A tryptophan sits on a helix of our target, an IS3 family transposase from Gammaproteobacteria, offering a broad aromatic face in a neighborhood of mostly charged and polar side chains. Our binder, an antibody Fv, is modelled gathering its loops around it.

Target: HHPDKRCARAQRDDWLKTEIQRVYDENHQVYGVRKVWRQLLREGIRVARCTVARLMAVMGLAGVLRGKKVRTT

Starting Fv: VH: EVQLVESGGGLVQPGGSLRLSCAASGYTIIYYPIHWVRQAPGKGLEWIGGINLKPGVIIFSPKFKGRFTISADTSKNTAYLQMNSLRAEDTAVYYCARDYRHHALDYWGQGTLVTVSS VL: DIQMTQSPSSLSASVGDRVTITCRASSSVSDYYFHWYQQKPGKAPKLLIYSASTLQSGVPSRFSGSRSGTDFTLTISSLQPEDFATYYCQQGPPYSTFGQGTKVEIK

The predicted pose of the binder on its target:
């Protein structure tokens, strides 16, 4: 049981949210998970795509697909 | 022109509290994080923490977590550093600075002196 | 946590000299997260170089940054009287760490 480790991971997630938001806004708020993730990697930020997906979902950020309508299940 | 102006420094007794302000102009603090950095007399730079208003995240150096808090008021384009339970070793010039990207601090205020002394 | 060790702590040099300041990181850091600052007495720090080697706008070309492994280097190719200052390296995010500084004095 390591509360200090949980705090550090929460702060890393918080930092990743700031980077995700910046990339999303800089790219006209249309990037989905894969494009955000690729841009973060290009900037030297090592992060798993599934982490980007999780954080974008928590943040309510979604991409726009060309030629497709947004669907609800 | 981007400018940052700190205020609220002064003399305070040990155990006291003080709130510093960082008023920004020439840009909107929503778009770039604000960081707080201090420098004790004759010493080097020490990062305290930063606030990013989109998406509303605060990151602290582990050393300062618990006694200091960071906040902002977007209507005043101003960030704040609340310092509690002050000690003599907190005596320093306190700077706010704008984070361009990846903690590259491209604009700094002039600093405000905090002296903690009986 | 990553520690930054600058060397030398101070140096004396003449106008026209080539000056080299080294900052060693305790572990690997990204170029994107590494920056250099200049601070003159009584003034706030000023960003010189960001992302290891990119000059900040308005910084003279005599300043340059480079990297070899965990050693980052700031070079002043021909020291000028206005370069008389203390220089700091910095790495981050998610946290941020400054080196302890290198004071450059004119001989």
């Amino acid at each position: 049981h390591h509360p200090d480790k949980r705090c550090a991971r929460a702060q890393r997630d918080d930092w990743l949210k700031t980077e995700i938001q910046r990339v999303y806004d800089e790219n006209h708020q249309v990037y989905g998970v894969r494009k955000v993730w690729r841009q973060l990697l290009r900037e030297g930020i090592r992060v798993a795509r599934c982490t980007v997906a999780r954080l974008m979902a928590v943040m309510g950020l979604a991409g726009v697909l060309r030629g497709k309508k947004v669907r609800t299940t | 022109e981007v400018q940052l102006v700190e205020s609220g420094g002064g003399l305070v007794q040990p155990g006291g509290s003080l709130r510093l302000s960082c008023a920004a102009s020439g840009y909107t603090i929503i778009y770039y994080p604000i960081h707080w950095v201090r420098q004790a007399p004759g010493k080097g730079l020490e990062w305290i923490g930063g606030i990013n208003l989109k998406p509303g995240v605060i990151i602290f150096s582990p050393k300062f977590k618990g006694r200091f808090t960071i906040s902002a008021d977007t209507s005043k384009n101003t960030a704040y550093l609340q310092m509690n339970s002050l000690r003599a070793e907190d005596t320093a010039v306190y700077y706010c600075a704008r984070d361009y990207r990846h903690h590259a601090l491209d604009y700094w205020g002039q600093g405000t002196l905090v002296t903690v002394s009986s | 946590d990553i520690q930054m060790t600058q060397s030398p702590s101070s140096l004396s040099a003449s106008v026209g000299d080539r000056v080299t300041i080294t900052c060693r990181a305790s572990s690997s850091v990204s170029d994107y997260y590494f920056h250099w600052y200049q601070q003159k007495p009584g003034k706030a720090p000023k960003l010189l170089i960001y992302s290891a080697s990119t000059l900040q706008s308005g910084v003279p070309s005599r300043f340059s940054g480079s990297r070899s492994g965990t050693d980052f280097t700031l070079t002043i190719s021909s020291l000028q009287p206005e370069d008389f200052a203390t220089y700091y390296c910095q790495q981050g995010p998610p946290y941020s760490t400054f080196g302890q500084g290198t004071k450059v004095e004119i001989k």

Every structure and binding outcome here is a computer prediction, with nothing measured at the bench. Binder residues are labelled heavy or light, and all others belong to the target. Numbering runs sequentially along each chain and follows no antibody scheme.

At the start, that tryptophan, W15, is surrounded by heavy I59, light Y33, light P93 and light P94. Heavy CDR2 lies along the same helix, from Q11 to D25, while light CDR1 reaches over to R42 through I45. Each mutant is built on the best design so far, called the reference, and compared with it.

## Mutant 1: heavy N52D

Judged against the reference, heavy N52D has a far firmer predicted hold on the target. Asparagine and aspartate both rest against T18, so this CDR2 change adds a negative charge while keeping the shape.

The differences appear elsewhere. Heavy R101 gains a salt bridge to E43, heavy K54 settles against D25, and heavy V57 shifts from T18 to K17, although contacts with Q11 and G44 are lost. The aspartate may help the loops seat differently, but its own contact doesn't explain so large a gain. This mutant becomes the reference.

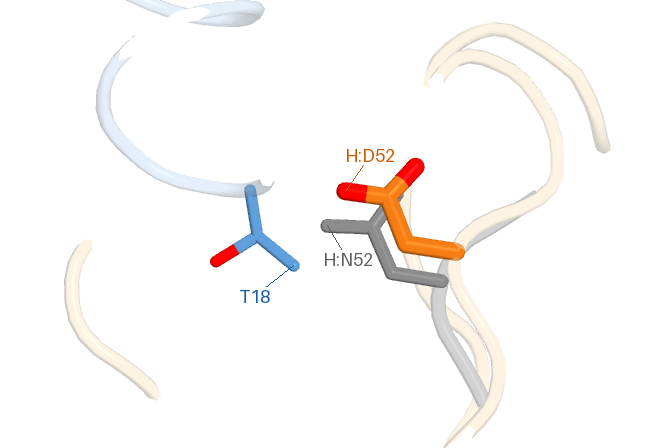
Heavy N52D beside target T18, with the old side chain in gray, the new one in orange and the target in blue. Only one of the repeated predictions is pictured each time, with dashes for its possible hydrogen bonds; the text goes by what most predictions agree on, which may be fewer bonds.

## Mutant 2: heavy K54R

Heavy K54R weakens predicted affinity. The lysine lies against Q21 and D25 and forms a salt bridge with the latter. Arginine keeps the bridge and the Q21 contact but fits less closely against D25. Farther off, heavy R101 loses R22 and E43, and light S30 slips off G44. The bulkier tip seems to unsettle this version of the interface, and the reference stands.

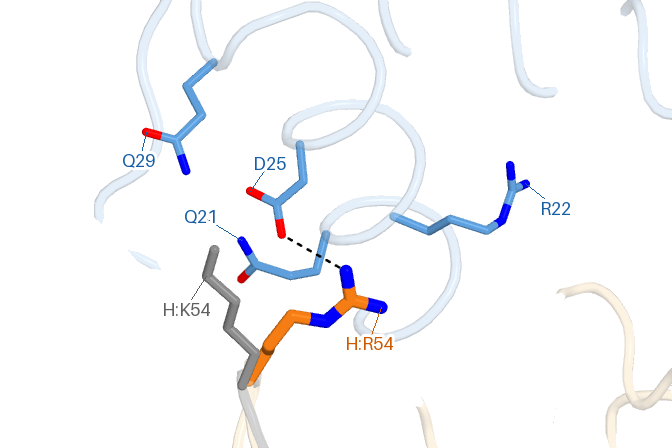
Heavy K54R with target Q21, R22, D25 and Q29.

## Mutant 3: heavy V57T + heavy I58K

Heavy V57T + heavy I58K is expected to lower affinity sharply. In the reference, the valine leans on D14 and K17, while the isoleucine only grazes Q11 and D14. Polar replacements look reasonable beside such residues, yet no reliable bound structure emerges to show what either does. Neither is kept.

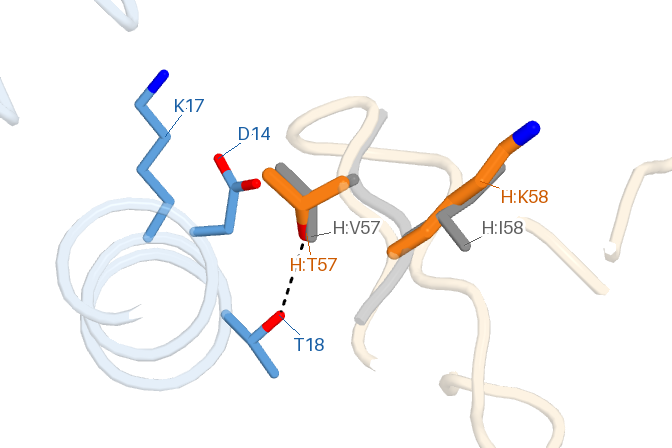
Heavy V57T + heavy I58K near target D14, K17 and T18.

## Mutant 4: heavy H102Y + light Y32H

For heavy H102Y + light Y32H, computed binding is much lower. Heavy H102, in CDR3, normally hydrogen bonds to both R22 and E43, and light Y32 rests on E43. Histidine can donate and accept hydrogen bonds across a compact ring, a geometry tyrosine may not match. The mutant can't be placed on the target with confidence, however, and either change could be responsible. Both are dropped.

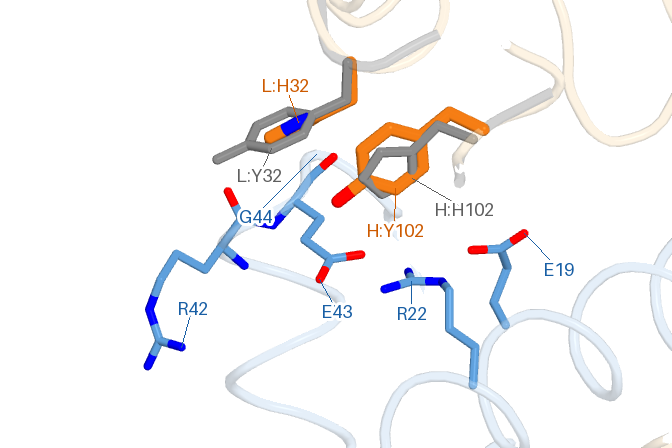
Heavy H102Y + light Y32H laid onto the reference pose, with target E19, R22, R42, E43 and G44.

## Mutant 5: heavy V57T

Heavy V57T alone probably impairs binding, and the predicted loss is large. Threonine swaps one of valine's methyl groups for a hydroxyl at the spot touching D14 and K17. A hydroxyl is costly to bury without a partner, which it may lack in this setting, though there is no dependable pose to check. The reference keeps its valine.

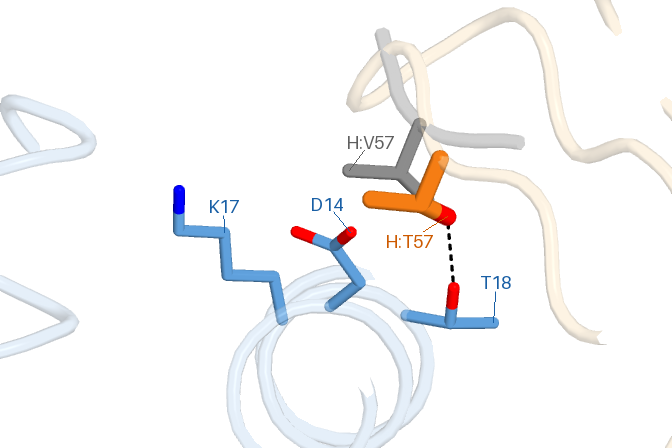
Heavy V57T with target D14, K17 and T18.

## Mutant 6: heavy V57T + light P93G

If I had to sum up the prediction for heavy V57T + light P93G in a word, it'd be better. The threonine still touches D14 and K17 and now hydrogen bonds to T18, as does heavy D52. In light CDR3, glycine gives up most of proline's contact with W15, but the backbone of neighboring light G92 gains a hydrogen bond to that tryptophan. Heavy R101 loses its bridge to E43.

Since the threonine alone fares so poorly, the glycine evidently rescues it, perhaps by letting the light loop relax and the Fv reseat. We don't know how the glycine would do alone. Both changes enter the reference.

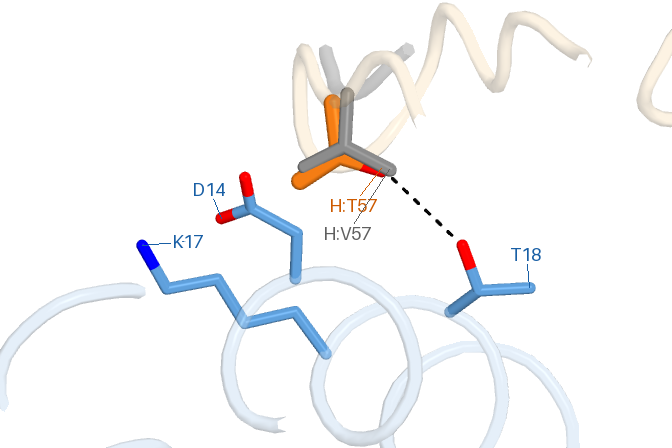
The heavy V57T change of this pair, with target D14, K17 and T18.

## Mutant 7: heavy D52Q + light Y32S

Next to the reference, heavy D52Q + light Y32S has a far looser modelled grip. Glutamine still touches T18 but lacks aspartate's hydrogen bond, and the small serine hardly reaches E43, where the tyrosine ring used to lie. The bonds from heavy T57 to T18 and light G92 to W15 also vanish. Heavy R101 regains E43, apparently too little to make up for these losses. The pair is set aside, with neither change singled out.

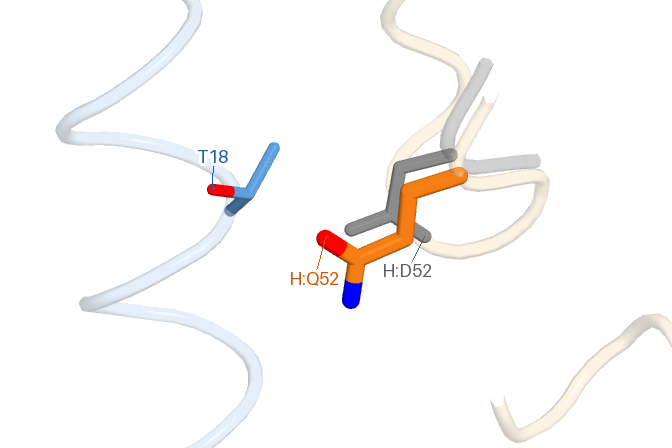
Heavy D52Q beside target T18.

## Mutant 8: heavy R101H + light S30T

Heavy R101H + light S30T greatly weakens predicted affinity. Heavy R101 forms a salt bridge with E26 while sitting close to the positive R22. Histidine eases that repulsion but replaces the bridge with a hydrogen bond. Light T30 repeats serine's contacts with G44 and the E43 backbone. The missing charge pair is the natural suspect, although the two changes aren't separated here. Neither goes forward.

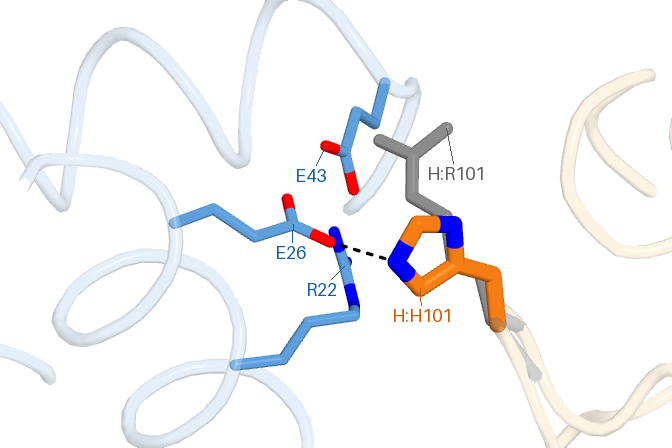
Heavy R101H among target R22, E26 and E43.

## Mutant 9: light G93L

Light G93L is expected to lower affinity. Leucine restores close contact with W15, which glycine only brushes, but heavy I59 and the heavy F60 backbone both let go of Q11, and light S30 leaves G44. Bulk here seems to win local packing at the expense of the wider fit, so the glycine stays.

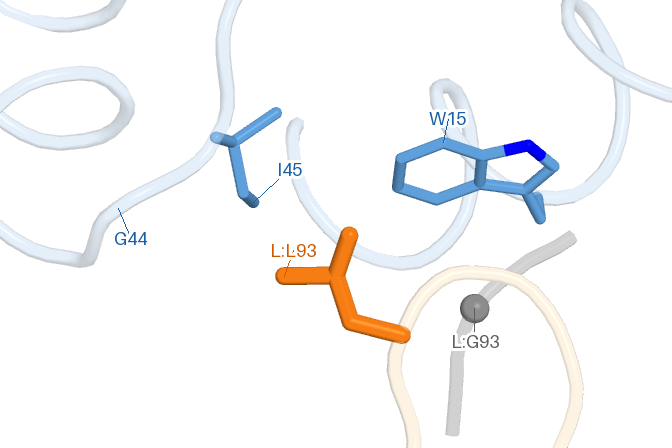
Light G93L with target W15, G44 and I45.

## Mutant 10: heavy R101L

For heavy R101L, predicted binding is far lower. Leucine removes the like-charge encounter with R22, but it cannot pair with E26, and the mutant has no convincing bound arrangement. Together with the histidine mutant, this suggests that the salt bridge is worth more than the repulsion costs. The arginine remains.

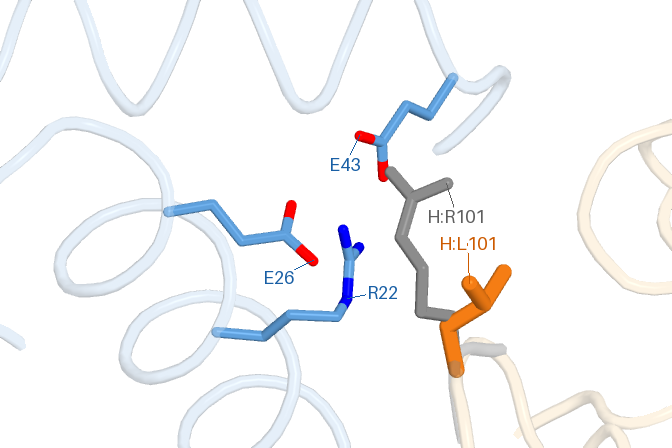
Heavy R101L superimposed on the reference pose, with target R22, E26 and E43.

## Mutant 11: light P94L

Light P94L probably makes little difference to binding, going by the prediction. Proline touches R12 and W15, and its backbone hydrogen bonds to Q11. Leucine lies against all three without that bond, and the bond from light G92 to W15 goes too. The extra nonpolar surface may roughly offset the losses. The reference is unchanged.

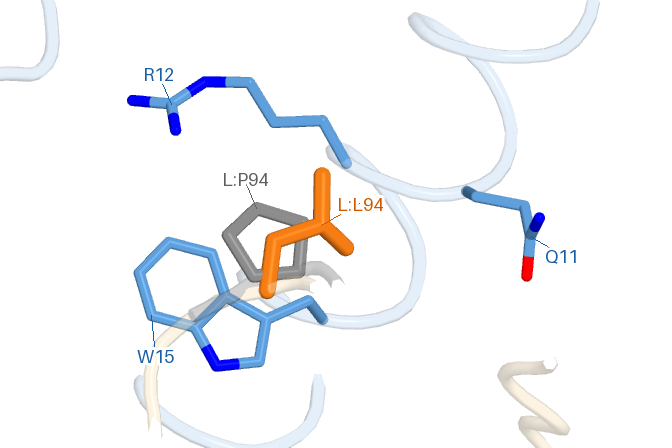
Light P94L beside target Q11, R12 and W15.

## Mutant 12: heavy K54V

In a word, the prediction for heavy K54V is worse, and by a wide margin. Lysine stretches along Q21 to the acidic D25, whereas valine is short, branched and uncharged. No trustworthy complex results, so lost reach or charge is only a plausible explanation. The valine is discarded.

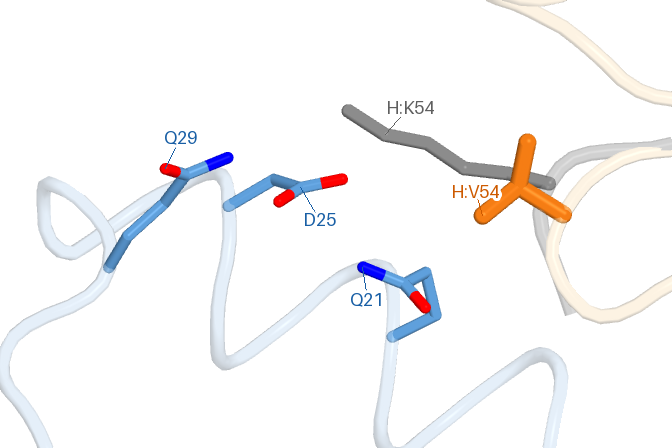
Heavy K54V laid onto the reference pose, near target Q21, D25 and Q29.

## Mutant 13: heavy K54R + light G92A

Compared with the reference, heavy K54R + light G92A has a firmer predicted hold. Arginine keeps the Q21 contact but loses the D25 salt bridge, and alanine preserves the backbone bond to W15. The visible gain is at heavy H103 in CDR3, which now lies against W15 and hydrogen bonds to both it and E19. Heavy T57, meanwhile, loses its bond to T18.

Heavy K54R alone hurts an earlier reference, so the alanine or the intervening changes may be what lets it fit. We can't divide the credit, and both changes are carried forward.

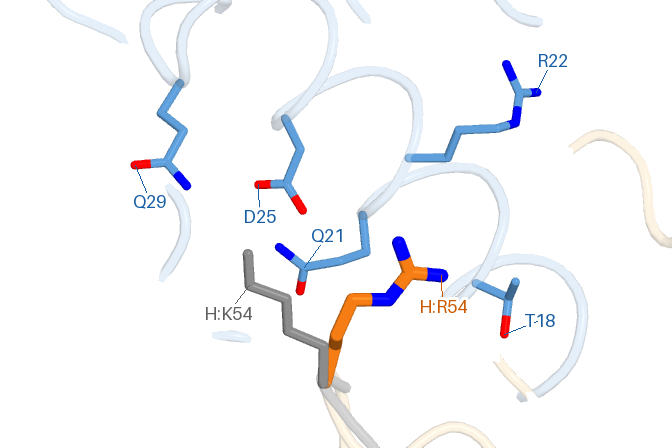
The heavy K54R change of this pair, with target T18, Q21, R22, D25 and Q29.

## Mutant 14: heavy T57R

Heavy T57R is expected to cut affinity severely. Threonine tucks against D14 and K17. Arginine could in principle pair with D14, but it is much larger and brings a positive charge toward K17. Crowding or repulsion is a reasonable guess, with no reliable structure to confirm it. The threonine stays.

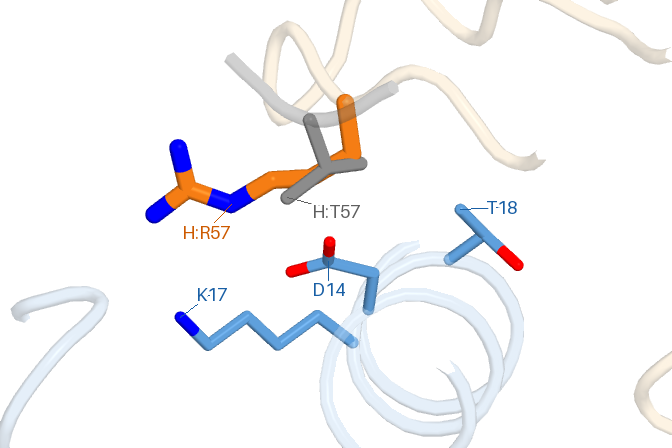
Heavy T57R near target D14, K17 and T18.

## Mutant 15: light Y32W + light Y33P

Light Y32W + light Y33P is expected to leave affinity about intact. The new tryptophan trades tyrosine's E43 contact for R12 and W15. Proline keeps W15 but gives up I45 and the hydrogen bonds to E19 and R22. Heavy CDR3 adjusts as well: heavy R101 bridges to E43, and heavy H102 leaves R22 while gaining a backbone bond to E19. The exchanges appear to cancel out, and the reference stands.

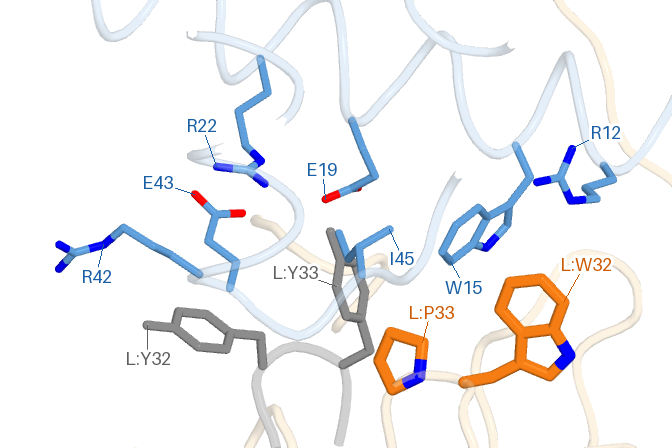
Light Y32W + light Y33P with target residues including R12, W15, E19, R22, E43 and I45.

## Mutant 16: heavy R54Q + light Y95G

For heavy R54Q + light Y95G, computed binding is much lower. Glutamine removes the positive charge beside Q21, and glycine removes the ring that covers Q11. Either loss could matter, and the mutant's placement is too uncertain to tell which. Neither change is adopted.

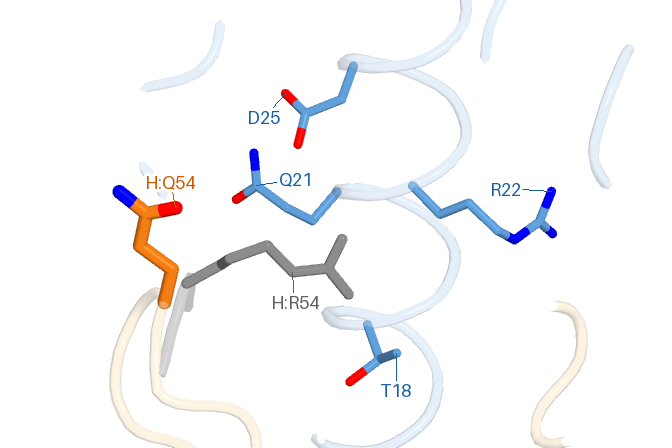
Heavy R54Q overlaid on the reference pose, with target T18, Q21, R22 and D25.

## What this target wants

The best design is mutant 13, which carries heavy N52D + heavy K54R + heavy V57T + light G92A + light P93G. It is predicted to bind far better than the starting Fv, and its interface is modelled with confidence.

Final Fv: VH: EVQLVESGGGLVQPGGSLRLSCAASGYTIIYYPIHWVRQAPGKGLEWIGGIDLRPGTIIFSPKFKGRFTISADTSKNTAYLQMNSLRAEDTAVYYCARDYRHHALDYWGQGTLVTVSS VL: DIQMTQSPSSLSASVGDRVTITCRASSSVSDYYFHWYQQKPGKAPKLLIYSASTLQSGVPSRFSGSRSGTDFTLTISSLQPEDFATYYCQQAGPYSTFGQGTKVEIK

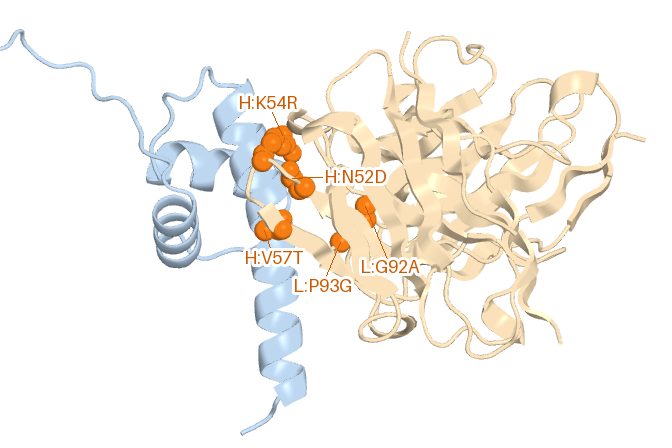
The final complex, with the target in pale blue, the binder in pale orange and the side chains that differ from the start as orange spheres.

The predictions favor a binder that meets W15 with hydrogen bonds as well as packing. Small residues at light 92 and 93 let the backbone approach it, while heavy I59, heavy H103, light Y33 and light P94 surround the ring. Along the helix, they favor aspartate at heavy 52 facing T18, a compact side chain at heavy 57, and a long, positive one at heavy 54. In heavy CDR3, they favor keeping arginine at 101 for E26 and, more tentatively, histidine at 102 between R22 and E43.

Light 94 tolerates leucine, and light 32 and 33 tolerate tryptophan and proline together, with no clear predicted gain. The changes to avoid are arginine at heavy 57, leucine at light 93, and nonpolar replacements at heavy 54 or 101. Context matters too: heavy T57 and heavy R54 each lower predicted binding when introduced alone, so they are best kept with the light CDR3 changes that accompany them.